Design review of a minibinder against an actinomycete polyketide cyclase

The target is a polyketide cyclase from Actinomycetes, possibly a single domain of the full protein. Its site combines a helix, several strands and neighbouring loops into a largely hydrophobic surface interspersed with polar groups.

Target sequence: MNTRTLERSAVLAAGPDEVWAVVGDFGGLAGWHPHLPPSTLEDGADAEVPGAVRAFAVGGQVVARELLLDHDAEARRYRYVLLDPVALPVDEYVATLAVHPHADGAELRWSAVYRGTDDVVPRVESLFGDGTYGTGLDALRERFARH

The starting binder has 72 residues and three helices: MTEEEKRERNERIARALLRLADELEERSKGKTLFPAIFFFAILVQVRKLRGGADLNEEFLEELKEYVRLFDR

Predicted structure:
């Protein structure tokens, strides 16, 4: 197993604070991501407090649990770890969602560092990179585009 | 049904789910037609079947409805 990285980004036609107001809620991902069901915060946790766990279910069955590592509204960033990546044979999958200033508005970066063998990389790029990060970034690009 | 027969049935179902997942992923390549969360749910089901659990019927009904969109 080797250390791997994953990253998708988009420049959004809105200021960093406006983008952060939409994406900065760890417990509210489904509010802007078109392909995720609403999450549940386990144990009534606070979405801004490290240790909070968001859980996603399909068919009444939990399929993903993610633990908040840090949430920094001044830096417009939060990080989380996959608690049970049983769906993919990866270890230590730590993701970051961060909003940066950009000349044309703001840049949203959704990235991860994980450990995995060579054969898992295409599936991670497809499911997390394109299917999760890319899909969410495309939806935000459309939301902030005014026509 | 013996434990061996149950294991064999579960393995046939698991392989069928994996083939469906591969097909749905291929059809959606470069597009977002197949939600990644359903792919994750399929993988969780396969793991549980291979561990001896019964197929989750609620998930199966949701998956059947989704697959109909790919047929037409």
């Amino acid at each position: 197993m080797n250390t791997r990285t994953l990253e998708r980004s988009a420049v959004l036609a809105a200021g960093p604070d406006e983008v952060w107001a939409v994406v900065g809620d760890f417990g509210g991902l489904a509010g802007w991501h078109p392909h995720l069901p609403p999450s549940t915060l386990e144990d009534g946790a606070d979405a801004e407090v490290p240790g909070a766990v968001r859980a996603f279910a399909v068919g009444g069955q939990v399929v993903a649990r993610e633990l908040l590592l840090d949430h920094d509204a001044e830096a417009r960033r939060y990080r989380y770890v996959l608690l049970d990546p049983v769906a993919l044979p990866v270890d230590e999958y730590v993701a970051t969602l961060a909003v940066h200033p950009h000349a044309d508005g703001a840049e949203l970066r959704w990235s991860a560092v994980y450990r995995g063998t060579d054969d898992v990389v295409p599936r991670v790029e497809s499911l997390f990179g394109d299917g999760t990060y890319g899909t969410g970034l495309d939806a935000l690009r459309e939301r902030f585009a005014r026509h | 049904m013996t434990e061996e027969e149950k294991r064999e049935r579960n393995e046939r179902i698991a392989r069928a789910l994996l083939r469906l997942a591969d097909e749905l992923e291929e059809r959606s390549k470069g597009k977002t037609l197949f939600p990644a969360i359903f792919f994750f749910a399929i993988l969780v089901q396969v793991r549980k079947l291979r561990g001896g659990a019964d197929l989750n019927e609620e998930f199966l009904e949701e998956l059947k409805e989704y697959v109909r969109l790919f047929d037409r």

All structures and binding outcomes here are computed predictions, not measurements. The candidates form a ranked series, each made from and compared with the incumbent, the best design up to that point.

1. P35N replaces a binder loop proline that rests against target H35. Predicted affinity increases relative to the starting design, and this candidate becomes the incumbent. The asparagine hydrogen-bonds to the backbone of target H35 and contacts target L36, G131 and T132, while binder A36 gains a backbone hydrogen bond with target L127. Exchanging a rigid ring for an amide probably lets the loop settle against these polar groups.

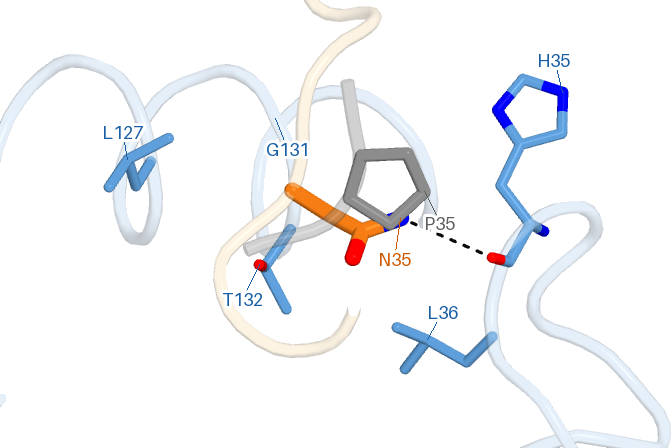
P35N with the old binder laid onto the new pose, showing the old side chain in gray, the new one in orange and target H35, L36, L127, G131 and T132 in blue. In every panel, a dashed line is a polar contact in that particular model; the description keeps to bonds found in a majority of the models.

2. I37W enlarges a residue in the binder's second helix that touches target L36, P37 and F56. Compared with the incumbent, it produces looser predicted binding and is dropped. The tryptophan reaches target V63, A64 and T132, hydrogen-bonding to the last, but leaves P37, and binder N35 loses contact with target L36 and G131. The bulky ring may displace the neighbouring loop.

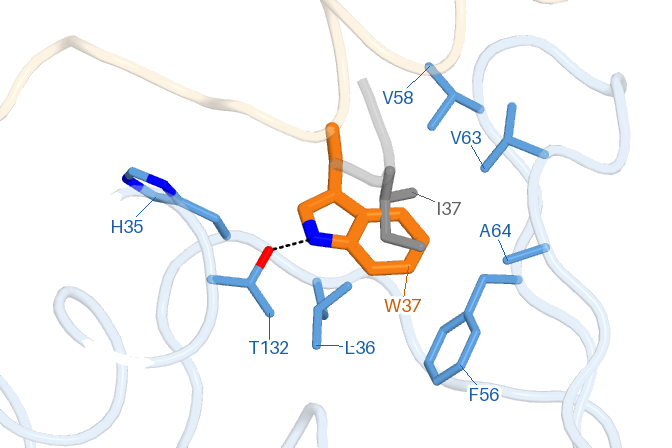
I37W among target L36, F56, V63, A64 and T132.

3. F40Y adds a hydroxyl to a second-helix ring surrounded by target V63, A64, L82, A87, L88 and F128. In the prediction, this candidate looks like a step backward, so phenylalanine stays. The tyrosine keeps only target A87, L88 and F128. A hydroxyl is costly to bury without a partner, which probably makes it a poor match for this hydrophobic pocket.

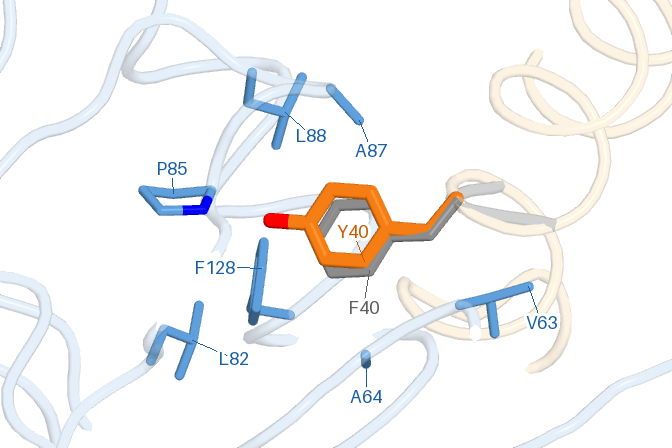
F40Y with target V63, A64, L82, A87, L88 and F128.

4. F38W enlarges a second-helix aromatic that lies against target V58. Relative to the incumbent, predicted binding improves, and the change is carried forward. Tryptophan keeps that contact and adds a hydrogen bond to the backbone of target H35. The indole's hydrogen-bond donor, which phenylalanine lacks, plausibly explains the gain, even though binder F40 loses some of its packing.

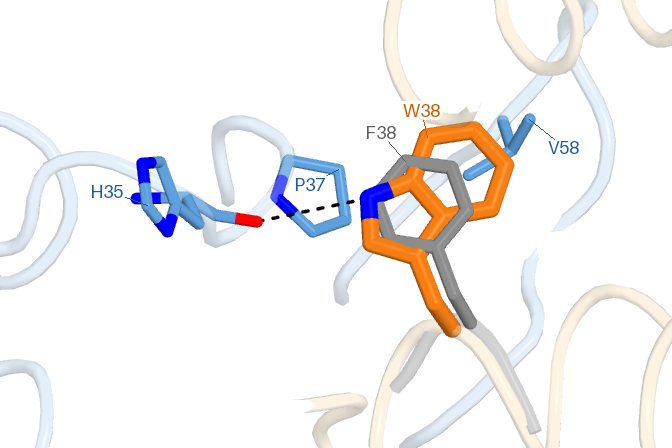
F38W beside target H35, P37 and V58.

5. F34S removes a binder loop ring that covers target L127. Computed affinity decreases sharply, and the incumbent stands. Serine only grazes target L127, G131 and T132, and the salt bridge from binder D22 to target R123 disappears. A small polar side chain presumably cannot shield the target leucine from water as phenylalanine does.

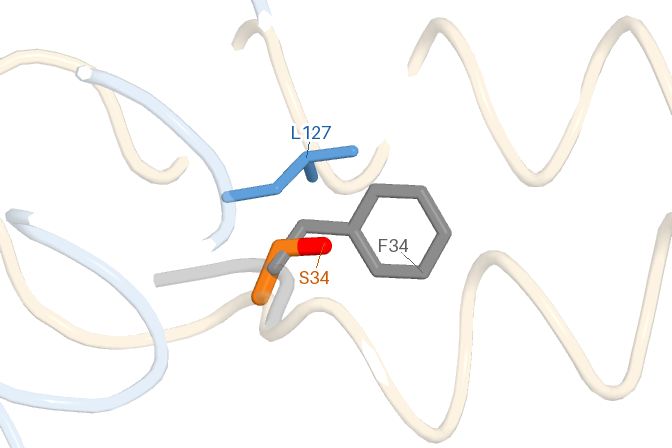
F34S next to target L127.

6. D22Q and Y66Q change a first-helix aspartate salt-bridged to target R123 and a third-helix tyrosine that just brushes target H35. Together they produce looser modelled binding than the incumbent, and neither is kept. Binder Q66 hydrogen-bonds to target H35, but Q22 finds no lasting partner and binder L69 loses its hold on that histidine. The missing charge pair may outweigh the new bonds, although the changes cannot be judged separately.

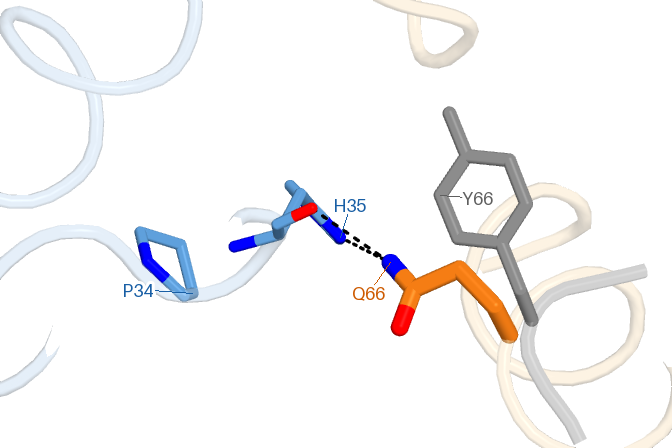
Y66Q near target P34 and H35.

7. E25L and F40V replace a first-helix glutamate salt-bridged to target R123 and the ring that now contacts target L82, L88 and F128. The pair looks like a predicted step backward and is set aside. Binder L25 touches target L127, while V40 meets target V63, A87 and L88. Target R123 loses its bridge to binder D22 as well. Lost charge pairing, an underfilled pocket or both could be responsible.

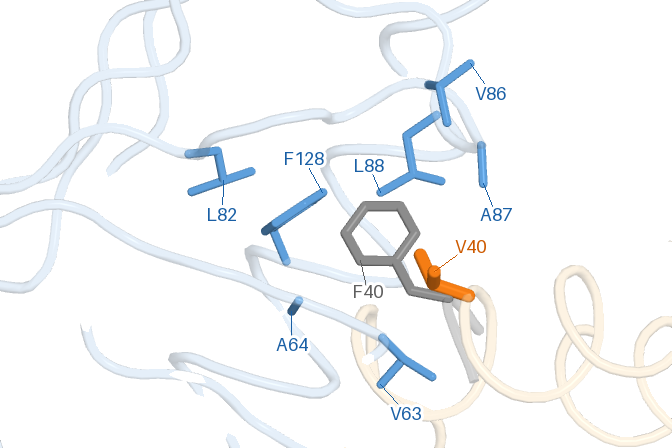
F40V among target V63, L82, A87, L88 and F128.

8. T32G and L43V trim a binder loop threonine with no consistent target partner and a second-helix leucine touching target V86 and A87. Predicted binding improves, and both changes enter the incumbent. The backbone of binder G32 hydrogen-bonds to target T135, while V43 retains only target A87. Glycine may allow a more comfortable loop conformation, but this candidate cannot assign credit to either change.

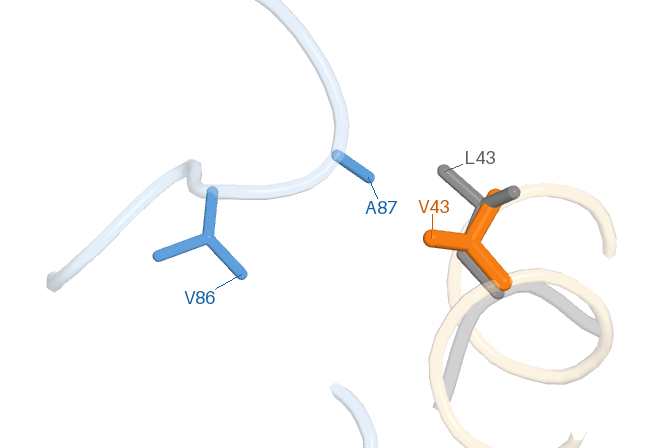
L43V beside target V86 and A87.

9. W38M replaces the binder tryptophan that contacts target V58 and bonds to the backbone of target H35. Expected affinity decreases relative to the incumbent, so tryptophan remains. Methionine still reaches the valine but loses the hydrogen bond, and binder F59 comes away from target V58. Since phenylalanine also ranks below tryptophan, this position seems to reward bulk combined with a donor.

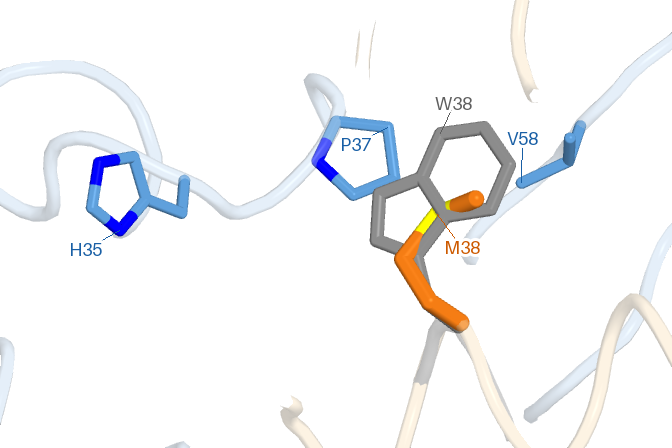
W38M with target H35, P37 and V58.

10. G32S adds a side chain to the binder glycine whose backbone bonds to target T135. Compared with the incumbent, it produces looser predicted binding and is not retained. Serine preserves the bond and also touches target D130, so the contacts do not explain the loss. The loop may prefer a backbone shape that glycine adopts more easily than serine or threonine.

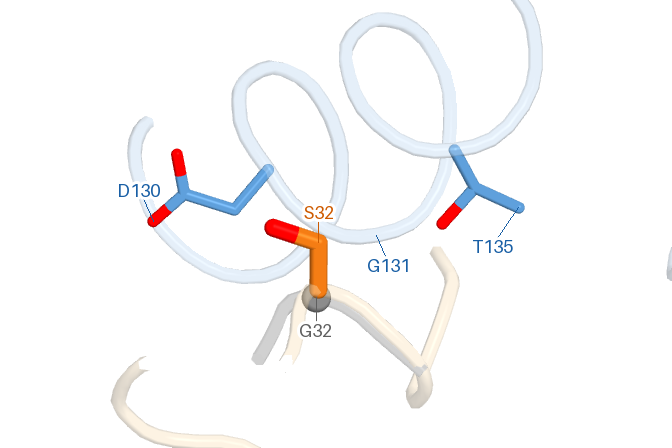
G32S alongside target D130, G131 and T135.

11. Y66L replaces the third-helix tyrosine that lies at the edge of contact with target H35. As modelled, it looks like a step backward, and tyrosine stays. Leucine makes no sustained contact, and binder L69 parts from target H35, as it does in the candidate containing Y66Q. The tyrosine may therefore help indirectly, by positioning its neighbours.

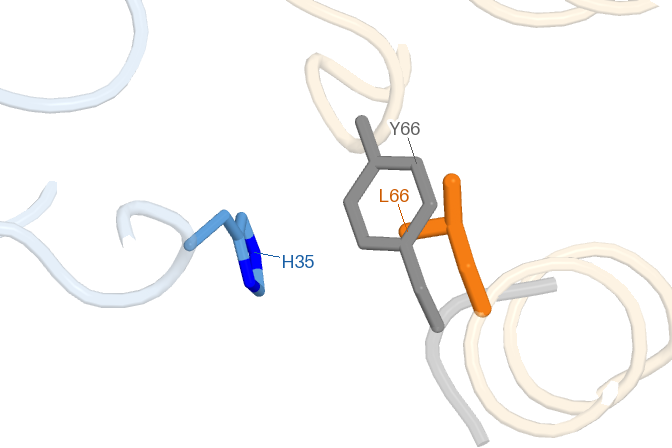
Y66L near target H35.

12. Q45N and L69M alter a second-helix glutamine that skims target Q61 and a third-helix leucine resting on target H35. Predicted binding persists essentially unchanged, and the incumbent is kept. Binder N45 hydrogen-bonds to target Q61, and M69 maintains the histidine contact. Both changes preserve the character of the side chain, which may explain the tie, though opposing effects could also cancel.

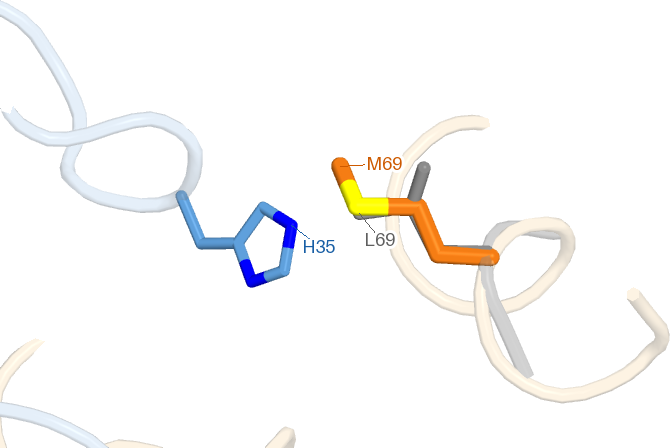
L69M beside target H35.

13. K48T shortens a second-helix lysine that lies along target Q61. Predicted affinity falls far below the incumbent's, and the change is rejected. The binder cannot be placed reliably on the target, leaving no new contacts to interpret. Lost reach, lost charge and threonine's weaker preference for helices are all possible causes.

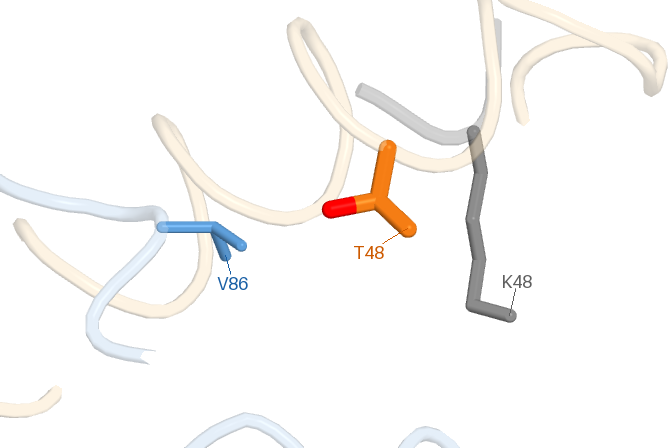
K48T with the old binder laid onto the new pose and target V86 drawn.

14. E62Y replaces a third-helix glutamate that touches target V58 and hydrogen-bonds to the backbone of target G59. It produces looser computed binding than the incumbent, so glutamate stays. Tyrosine lies against both target residues but makes no hydrogen bond. This suggests that the exposed backbone here is better served by a polar partner than by aromatic cover.

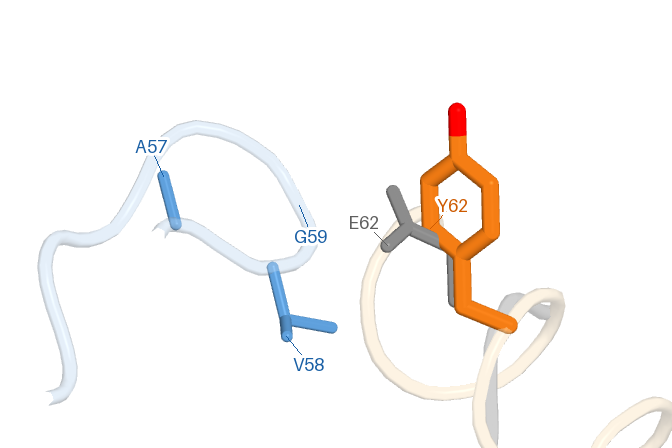
E62Y with target A57, V58 and G59.

15. N35P and K48R replace the binder asparagine bonded to the backbone of target H35 and the lysine against target Q61. The combination looks like a step backward in the prediction and is dropped. Proline keeps the contacts with target L36, G131 and T132, and arginine keeps target Q61. The lost hydrogen bond is the likelier cause, given that P35N alone is favorable in the first candidate.

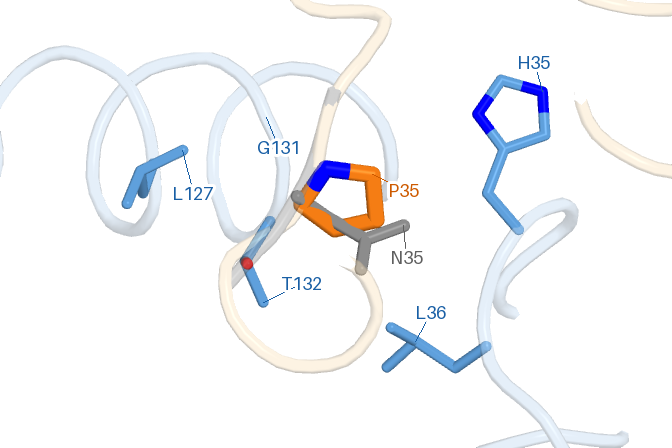
N35P among target H35, L36, L127, G131 and T132.

16. K48R and N56D change the same lysine and a binder loop asparagine that touches target G59 and Q61 and bonds to the G59 backbone. Modelled binding stays about level, so the incumbent holds. Arginine again contacts target Q61, while aspartate bonds to the backbone of target G60 instead. A long basic side chain and a relocated hydrogen bond appear to be adequate substitutes, at least together.

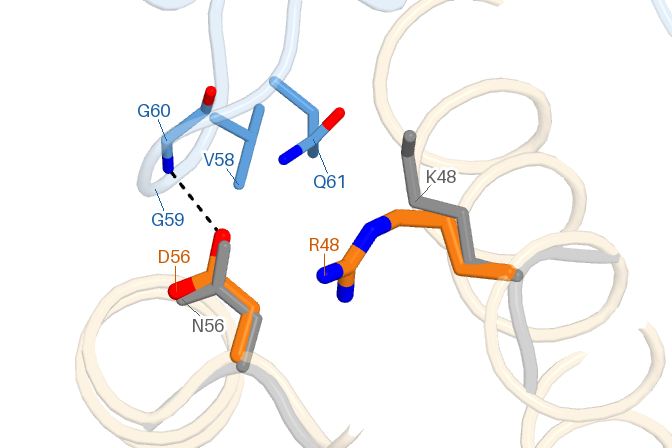
N56D and K48R near target V58, G59, G60 and Q61.

17. F59W enlarges a third-helix ring that sits against target V58. Predicted affinity roughly matches the incumbent's, and the change is not adopted. Tryptophan contacts the same valine and finds no additional partner. Its extra surface probably contributes little to the interface.

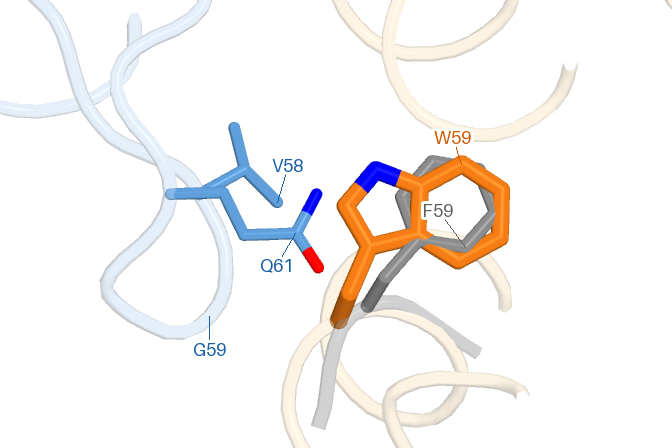
F59W beside target V58, G59 and Q61.

18. A41M lengthens a second-helix alanine tucked against target V58 and V63. Compared with the incumbent, it produces much looser predicted binding, so alanine stays. Methionine touches the same valines, but binder N35, N56 and F59 lose contact with target L36, G59 and V58, respectively. There seems to be little room here, so a long side chain may wedge the surfaces apart.

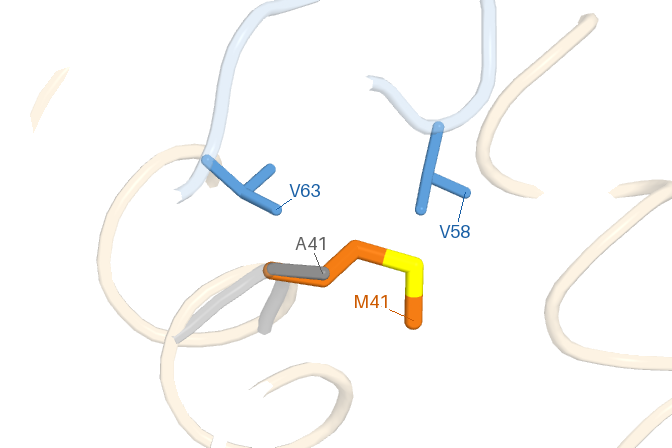
A41M with target V58 and V63.

The best design overall is candidate 8, which carries T32G, P35N, F38W and L43V. It is predicted to bind far better than the starting design, and its interface is modelled with confidence.

Final sequence: MTEEEKRERNERIARALLRLADELEERSKGKGLFNAIWFFAIVVQVRKLRGGADLNEEFLEELKEYVRLFDR

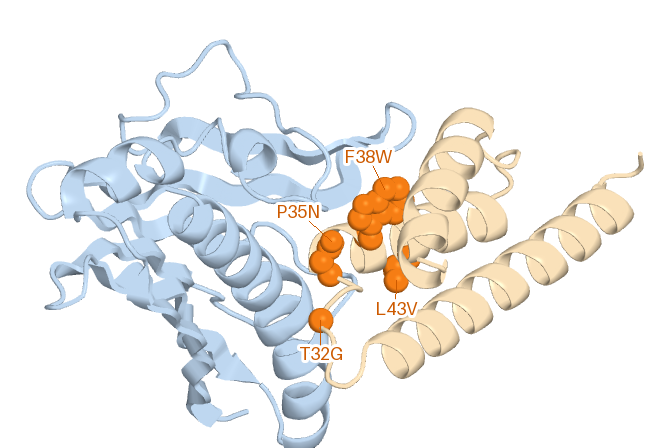
The whole final complex, with the target in pale blue, the binder in pale orange and the side chains that differ from the start as orange spheres.

The predictions favor a binder whose second helix presents a closely fitted hydrophobic face. That means isoleucine at 37 against target L36, P37 and F56, phenylalanine at 40 against target L82, L88 and F128, and a small alanine at 41 against target V58 and V63. Binder A36, F39, V43 and V44 complete this face, though none is tested alone. In the preceding loop, phenylalanine at 34 covers target L127.

Around that core, the predictions favor hydrogen bonds to the target backbone, from binder N35 and W38 to target H35 and from binder E62 to target G59. They also favor glycine at binder position 32, tyrosine at 66 and a long basic residue at 48. Binder D22 and E25 are worth keeping opposite target R123, although the evidence comes only from paired changes. Conservative changes at binder positions 45, 56, 59 and 69 appear tolerated, without benefit.

The largest predicted penalties come from serine at binder position 34, methionine at 41 and threonine at 48. Extra bulk at 37, a hydroxyl on the ring at 40, and side chains that give up the hydrogen bonds at 35, 38 or 62 are also best avoided.